Nanobody variants against an Acidobacteriota DNA primase

The surface this nanobody covers is a set of beta strands and their adjoining loops, with hydrophobic side chains along the strands and several charged ones around them. It belongs to a DNA primase from unclassified Acidobacteriota, and the sequence may be just one domain of that protein. Every structure and binding outcome described here is computed, not measured.

Target sequence: MAEKTLTELLEKLIDAGFSLRSLPAYPRHLATEKYNFVALLEWSKDNHWRQFSAAGLLIDGQIALLMARDGQSLFICKTKEIPADDAMMGQYHQFQHELENVLVAHSNPSAAMIG

Starting nanobody: DVQLVESGGGLVQPGGSLRLSCVASGFTVGDVDAGWVRQAPGKGLEWVSYITDSGRTYYADSVEGRFAISRDNAKNTLYLQMNRLKPEDTAVYYCAKEYEEDIAAALEDPDIAGQGTQVTVSS

Co-folded model of the target and the binder:
């Protein structure tokens, strides 16, 4: 079940322009990347693939998460803080929107709506 | 043994407030970075807020200005004050010590994170 639906998910991700990564810092999760942003994927208890954690900026093999302090957006990992400019924010939101579209389409393959 | 125990969740109407507590044992909460992670139904994990050992605070964009993280080192307790709650704040909220790049692995370790407390915002 999970292995077959994983193959279908990977095909959809590639078709949408995502790259697939194995990140050494996150050995238990498949990662998907686009625009230098990355998200970890998991097989849920509801029997579909989903985003395991919030997406972040890929920096030196680590995922820096989007946070805010005093109204300023920042990509933060343990050793670095990188201010998020408008272009980065635009691509982050585009990444998240595109990934959600792939994951929703994968989880709801058809006829899930009435009729 | 290291332990974190969350409390303060519940059902609240939109616009309401809740205060979450996380009582820590086996370590000193003020000596580490610590914070709150949430998982909404059908969604991934999200760092909501964290406070560094030096006292700097960080928030997810969606909660900045509405939520406030704090700690009381005398009680070894971390808090999350949640104001102007919205239905999209509905989630299980976990207390976690140390800011971890792999938040997923952190929540699987009971020495790092608690079991969570449910917050439901609904009319």
């Amino acid at each position: 079940m999970a292995e077959k639906t994983l193959t279908e998910l990977l095909e959809k991700l590639i078709d949408a322009g995502f790259s697939l990564r194995s990140l050494p810092a996150y050995p238990r999760h498949l990662a998907t990347e686009k625009y230098n942003f990355v998200a970890l994927l998991e097989w849920s208890k509801d029997n579909h693939w989903r985003q395991f954690s919030a997406a972040g900026l890929l920096i030196d093999g680590q995922i820096a998460l989007l946070m805010a302090r005093d109204g300023q957006s920042l990509f933060i990992c343990k050793t670095k803080e990188i201010p998020a400019d408008d272009a980065m924010m635009g691509q982050y939101h585009q990444f998240q929107h595109e990934l959600e579209n792939v994951l929703v389409a994968h989880s709801n393959p058809s006829a899930a709506m009435i009729g | 043994d290291v332990q974190l125990v969350e409390s303060g969740g519940g059902l609240v109407q939109p616009g309401g407030s809740l205060r979450l507590s996380c009582v820590a044992s086996g370590f000193t909460v003020g000596d580490v970075d610590a914070g709150w992670v949430r998982q909404a139904p059908g969604k991934g994990l999200e760092w909501v807020s964290y406070i560094t050992d030096s006292g700097r605070t960080y928030y997810a964009d969606s909660v900045e200005g509405r939520f406030a993280i704090s700690r009381d080192n005398a009680k070894n307790t971390l808090y999350l004050q949640m104001n102007r709650l919205k239905p999209e704040d509905t989630a299980v909220y976990y207390c976690a010590k140390e800011y971890e790049e792999d938040i997923a692995a952190a929540l699987e370790d009971p020495d790092i994170a608690g079991q969570g407390t449910q917050v439901t915002v609904s009319s």

Numbering runs sequentially along each chain and follows no antibody scheme. Each step is made on the running best and compared with it, and a replacement is carried forward only where stated.

Step 1. The replacement is E to D at position 108, where the binder's glutamate forms a salt bridge with target R28. In the complex, this is predicted to be an affinity-neutral change. The shorter aspartate keeps the charge but hardly reaches R28, which suggests that the bridge adds little here.

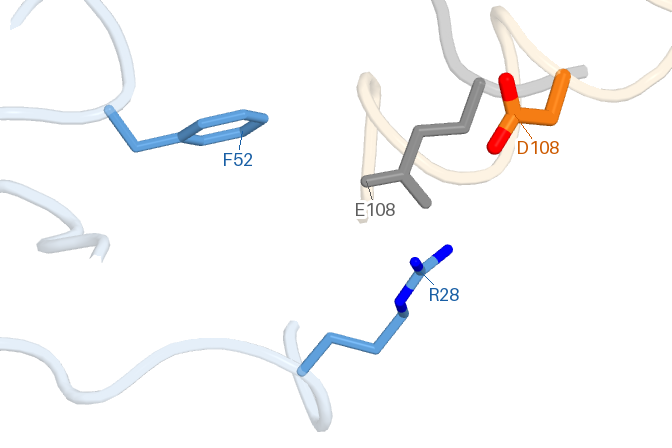
E to D at position 108 near target R28 and F52, with the old side chain gray, the new one orange and target residues blue. The close-ups each come from a single predicted structure, whose polar contacts are dashed; the text goes by what most predictions agree on, which may be fewer bonds.

Step 2. E to R at position 101 reverses the charge of a binder residue resting against target Y26. The predicted direction for binding is upward, and this becomes the running best. The arginine only grazes target A25 and Y26, and binder Y99 loses its contact with target L65, so the contacts do not explain the gain.

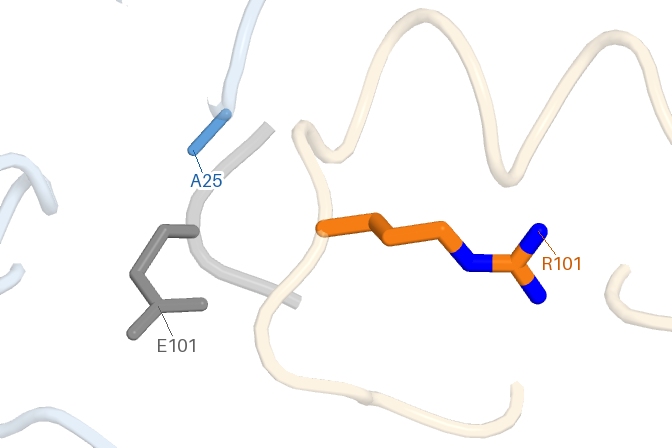
E to R at position 101 near target A25, with the old binder laid onto the new pose.

Step 3. Y to T at position 58 comes with A to L at position 104. The tyrosine lies against target M67, R69, L74, I76 and E81 and hydrogen-bonds to E81, while the alanine touches target F52. The pair is computed to be affinity-lowering. Binder L104 reaches target Y26, F52, I63 and L65, but the threonine keeps only M67, and the pose shifts. Losing the ring probably outweighs anything the leucine adds.

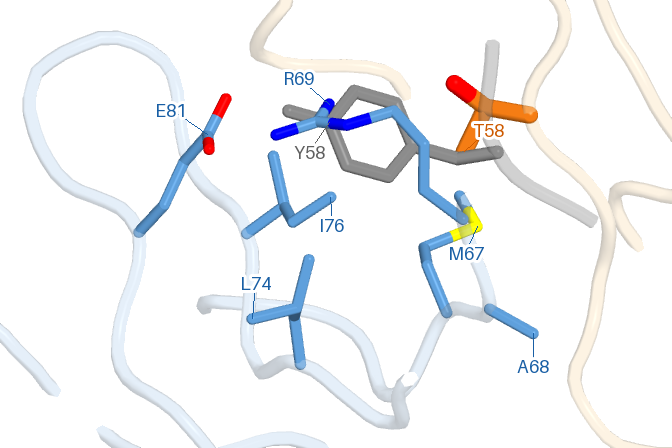
Y to T at position 58, with target M67, R69, L74, I76 and E81.

Step 4. T to W at position 57 and Y to W at position 59 alter two binder residues that make backbone hydrogen bonds, to target R69 and A68 respectively. Against the target, they make for a far worse predicted binder. No reliable pose emerges. Two bulky indoles may be hard to fit where the chains run so close, though neither is tested alone.

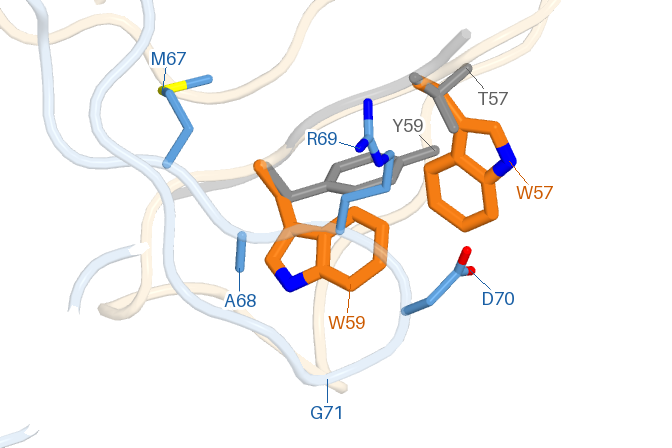
T to W at position 57 and Y to W at position 59, with target M67 through G71.

Step 5. Y to H at position 58 changes the ring lying across the target's M67, L74 and I76 patch, and E to Q at position 108 neutralizes the partner of target R28. This is modelled as a strongly affinity-reducing change, leaving the binder's placement uncertain. Since the salt bridge looks dispensable in step 1, the smaller, more polar histidine is the likelier cause.

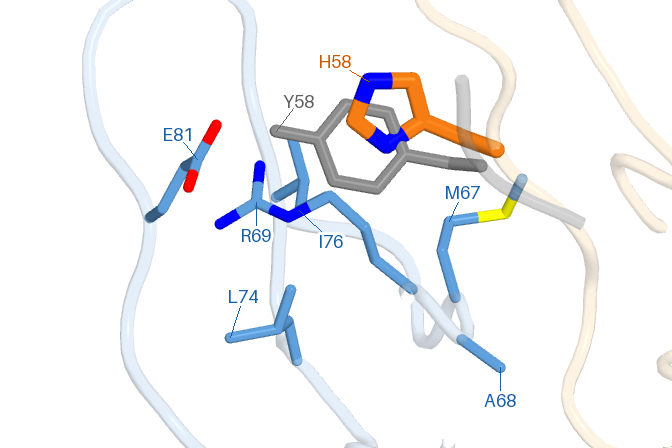
Y to H at position 58, with target M67, R69, L74, I76 and E81.

Step 6. T to D at position 57 puts a charge on the residue that makes a backbone hydrogen bond to target R69. Predicted binding moves in neither direction. The aspartate keeps that bond and adds a salt bridge to R69, but binder L45 loses its backbone pairing with target A54. Gains and losses across the interface may cancel.

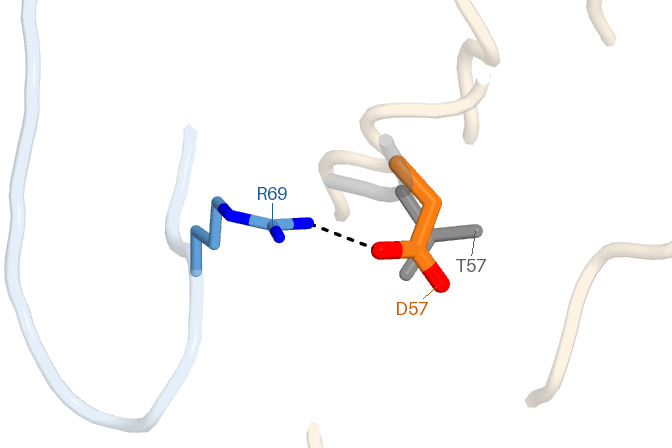
T to D at position 57, beside target R69.

Step 7. R to D at position 56 is combined with Y to T at position 58. The arginine leans on target R69 and forms a salt bridge with target E81, both of which the tyrosine also touches. The variant is predicted to be sharply affinity-lowering, and has no dependable pose. Plausibly the aspartate repels E81 while the threonine leaves the hydrophobic patch uncovered.

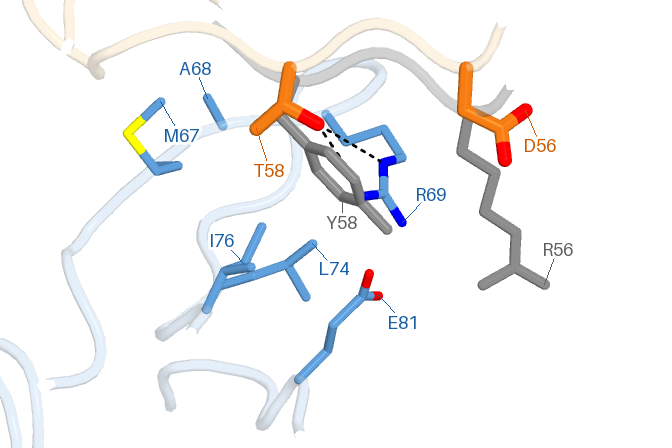
R to D at position 56 and Y to T at position 58, with target M67, R69 and E81.

Step 8. E to H at position 100 swaps a binder residue that sits against target K78. This makes for an essentially unchanged binder in the prediction. Histidine sits against K78 too, so that contact does not appear to need a negative charge.

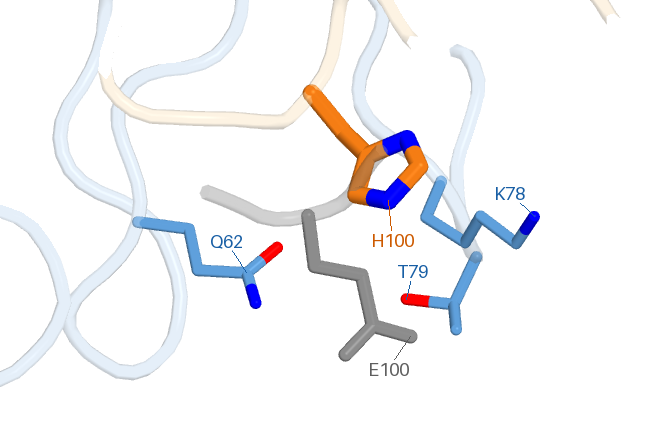
E to H at position 100, with target Q62, K78 and T79.

Step 9. Y to P at position 59 replaces a residue whose backbone hydrogen-bonds to the backbone of target A68. For the complex, the computed result is a large reduction in affinity, with no trustworthy pose. Proline has no amide hydrogen and restricts the backbone, so it probably disrupts the pairing or the binder strand that presents it.

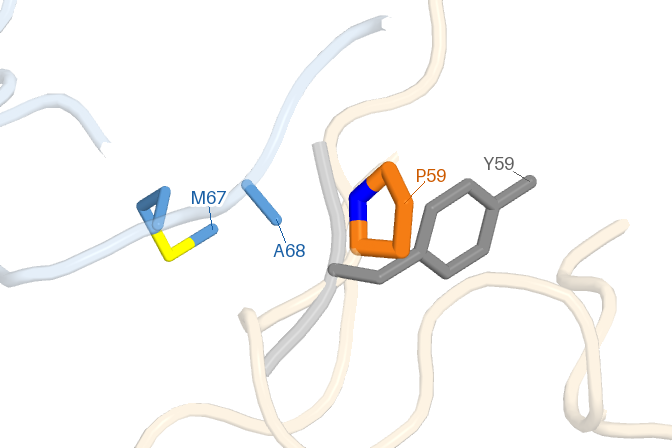
Y to P at position 59, with target M67 and A68.

Step 10. R to G at position 56 and Y to R at position 58 change two binder side chains that both contact target R69 and E81. The expected direction for binding is steeply downward. The binder finds no convincing placement. Likely reasons are the missing salt bridge and a flexible, charged side chain where a ring covered hydrophobic surface.

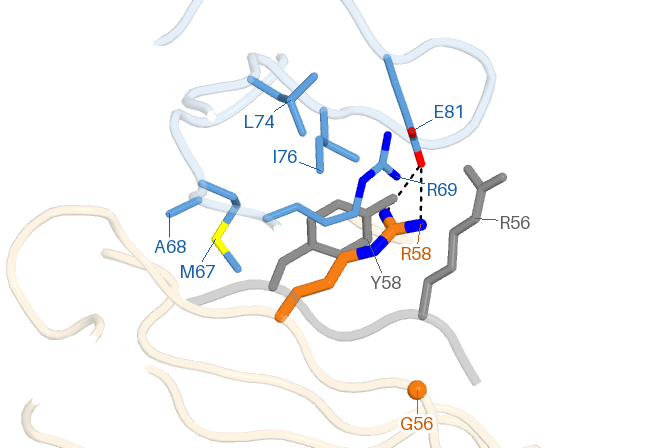
R to G at position 56 and Y to R at position 58, with target M67, R69 and E81.

Step 11. E to V at position 100 accompanies D to L at position 102. The glutamate touches target K78, while the aspartate rests on target Y26 and hydrogen-bonds to target H29. The prediction marks this variant as affinity-lowering. Neither new side chain holds a steady target contact. Because position 100 accepts histidine, the loss of binder D102 is the stronger suspect.

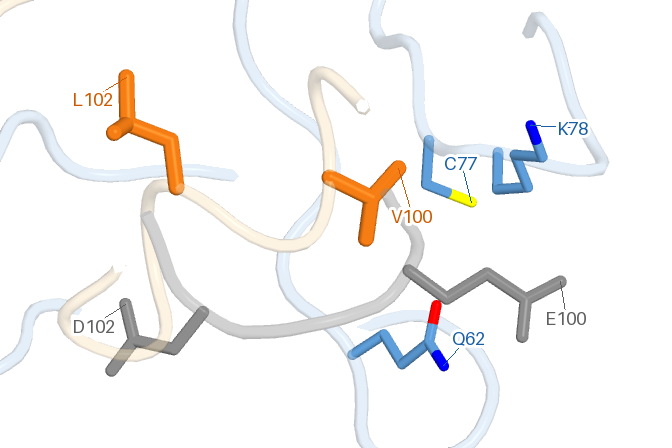
E to V at position 100 and D to L at position 102 near target Q62, C77 and K78, with the old binder overlaid.

Step 12. Y to I at position 59, the backbone partner of target A68, comes with A to Q at position 104, next to target F52. Together they make for a worse modelled binder. Both contacts survive, but binder T57 and E64 lose hydrogen bonds to target R69 and D70 respectively. The branched isoleucine may disturb its neighbours, or glutamine may be too polar for its site.

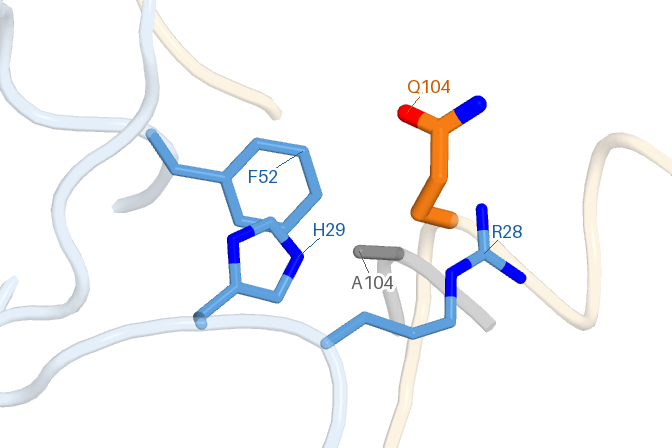
A to Q at position 104, with target R28, H29 and F52.

Step 13. E to L at position 100 puts a hydrophobic residue in place of the glutamate touching target K78. The change is predicted to be affinity-neutral. Leucine settles against target L65 and I76 while binder Y99 takes up contact with K78, apparently an even trade.

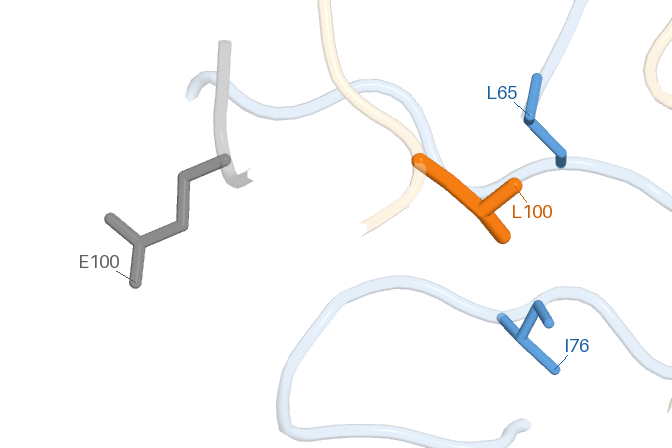
E to L at position 100 near target L65 and I76, with the old binder overlaid.

Step 14. Y to R at position 58, over the target's M67, L74 and I76 patch, is paired with E to D at position 98, which has no consistent target contact. Computed binding goes far downward, and no pose can be trusted. The arginine shared with step 10 is the probable cause, although an effect of binder D98 on loop shape cannot be excluded.

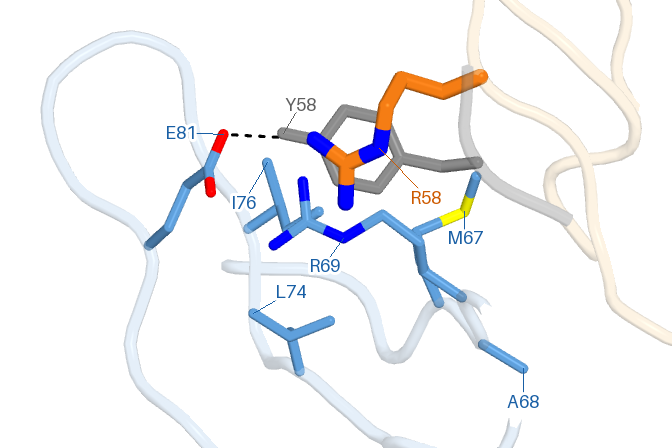
Y to R at position 58, with target M67, R69, L74, I76 and E81.

Step 15. R to G at position 56, now alone, removes the side chain that contacts target R69 and pairs with target E81. The variant is modelled as affinity-lowering. Glycine scarcely meets R69, the salt bridge is gone, and binder T57 loses its backbone bond to R69. The drop is smaller than in step 10, suggesting that the arginine at 58 does additional harm there.

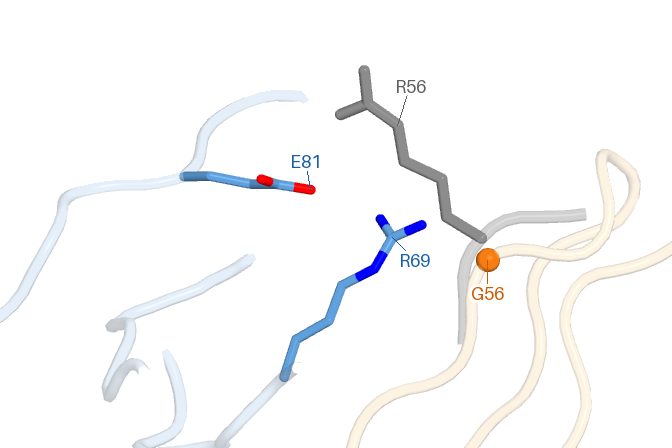
R to G at position 56, with target R69 and E81.

Step 16. Y to F at position 58 removes the hydroxyl from the ring that hydrogen-bonds to target E81, and E to N at position 108 removes the charge facing target R28. The predicted result is a binder of about the same strength. Phenylalanine touches all the target residues that tyrosine does, while asparagine only brushes R28. The ring's packing therefore seems to matter more than either polar interaction.

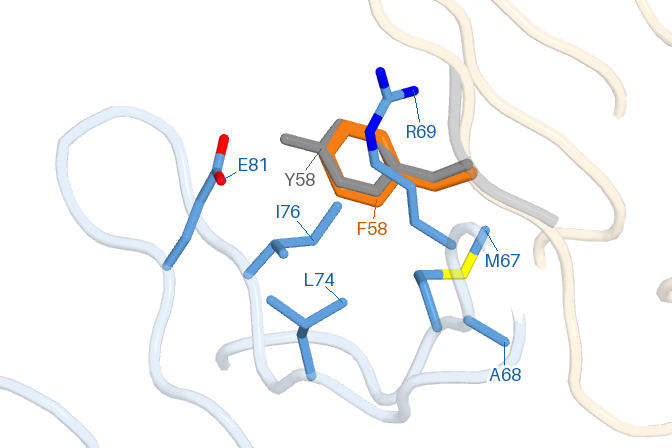
Y to F at position 58, with target M67, R69, L74, I76 and E81.

Step 17. I to L at position 103 and A to V at position 104 replace residues that, respectively, skim target S53 and touch target F52. The pair is predicted to be strongly affinity-enhancing and becomes the running best. Leucine now rests on target L65, valine fits against target Y26, I63 and L65, and binder D102 and A105 gain contacts with Y26. Better burial of this hydrophobic patch is the likely reason, with the credit belonging to the pair.

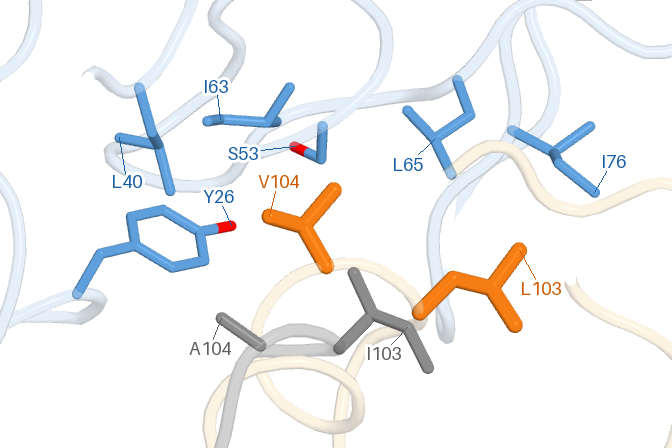
I to L at position 103 and A to V at position 104 near target Y26, I63 and L65, with the old binder overlaid.

Step 18. R to E at position 101 restores the starting residue, alongside A to G at position 106. The arginine by now just grazes target K78, and the alanine has no lasting target contact. Predicted binding moves upward, and both enter the running best. Binder E101 and D33 lie against K78, and binder E108 hydrogen-bonds to the backbone of target H29. Glycine makes no steady contact but may let the loop adjust. Since step 2 favors arginine, the preference at 101 may depend on its surroundings, or the glycine may supply the gain.

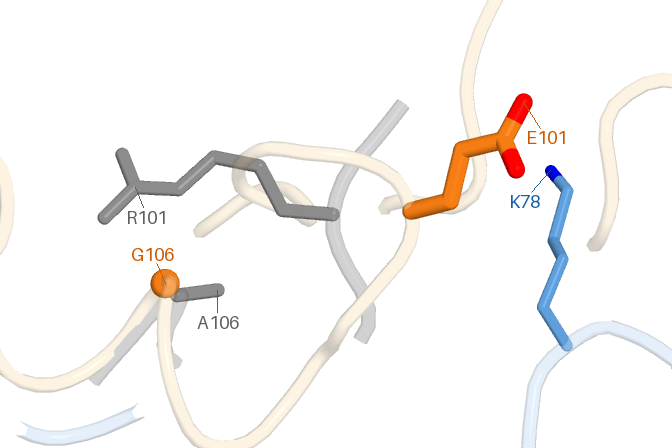
R to E at position 101 and A to G at position 106, with target K78.

Step 19. V to T at position 32 comes with V to A at position 104. The first valine has no steady target contact, and the second sits against target Y26, I63 and L65. The variant is computed to be strongly affinity-lowering. Threonine likewise stays off the target, and alanine only brushes target F52. Uncovering the hydrophobic patch probably explains the loss, though position 32 could act indirectly.

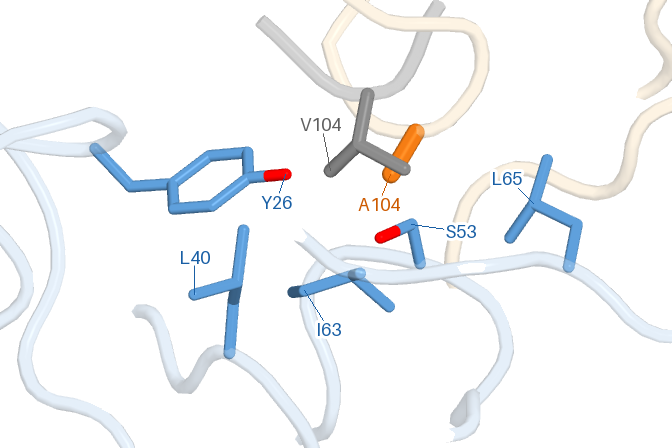
V to A at position 104, with target Y26, I63 and L65.

The overall best is the design from step 18, which differs from the start by I to L at position 103, A to V at position 104 and A to G at position 106. It is predicted to bind far better than the start, and its interface is modelled with confidence.

Final nanobody: DVQLVESGGGLVQPGGSLRLSCVASGFTVGDVDAGWVRQAPGKGLEWVSYITDSGRTYYADSVEGRFAISRDNAKNTLYLQMNRLKPEDTAVYYCAKEYEEDLVAGLEDPDIAGQGTQVTVSS

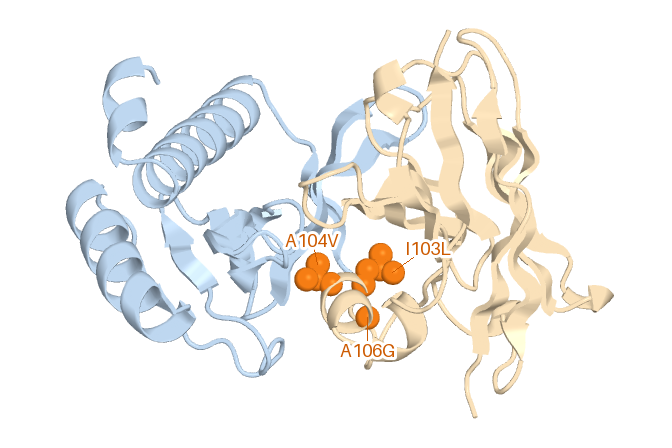
The whole final complex, with the target pale blue, the binder pale orange and side chains that differ from the start as orange spheres.

The predictions favor a binder that covers two hydrophobic patches. The target's M67, L74 and I76 patch wants tyrosine or phenylalanine at binder position 58, with arginine at 56 to pair with target E81. The target's Y26, I63 and L65 patch is best served by leucine at 103 together with valine at 104, beside an aspartate at 102 that hydrogen-bonds to target Y26 and Q62.

Backbone pairing also holds the modelled complex together, joining binder L45 to target F52 and A54, and binder Y59 to target A68. In the final model, acidic binder residues D33, D53, E98 and E101 surround target K78. There is some freedom elsewhere, since position 100 takes histidine or leucine, 108 takes aspartate or asparagine, and 57 takes aspartate.

The predictions argue directly against proline at 59 and glycine at 56. From combined replacements, they also disfavor threonine, histidine or arginine at 58, tryptophans at 57 and 59, leucine at 102, and alanine or glutamine at 104.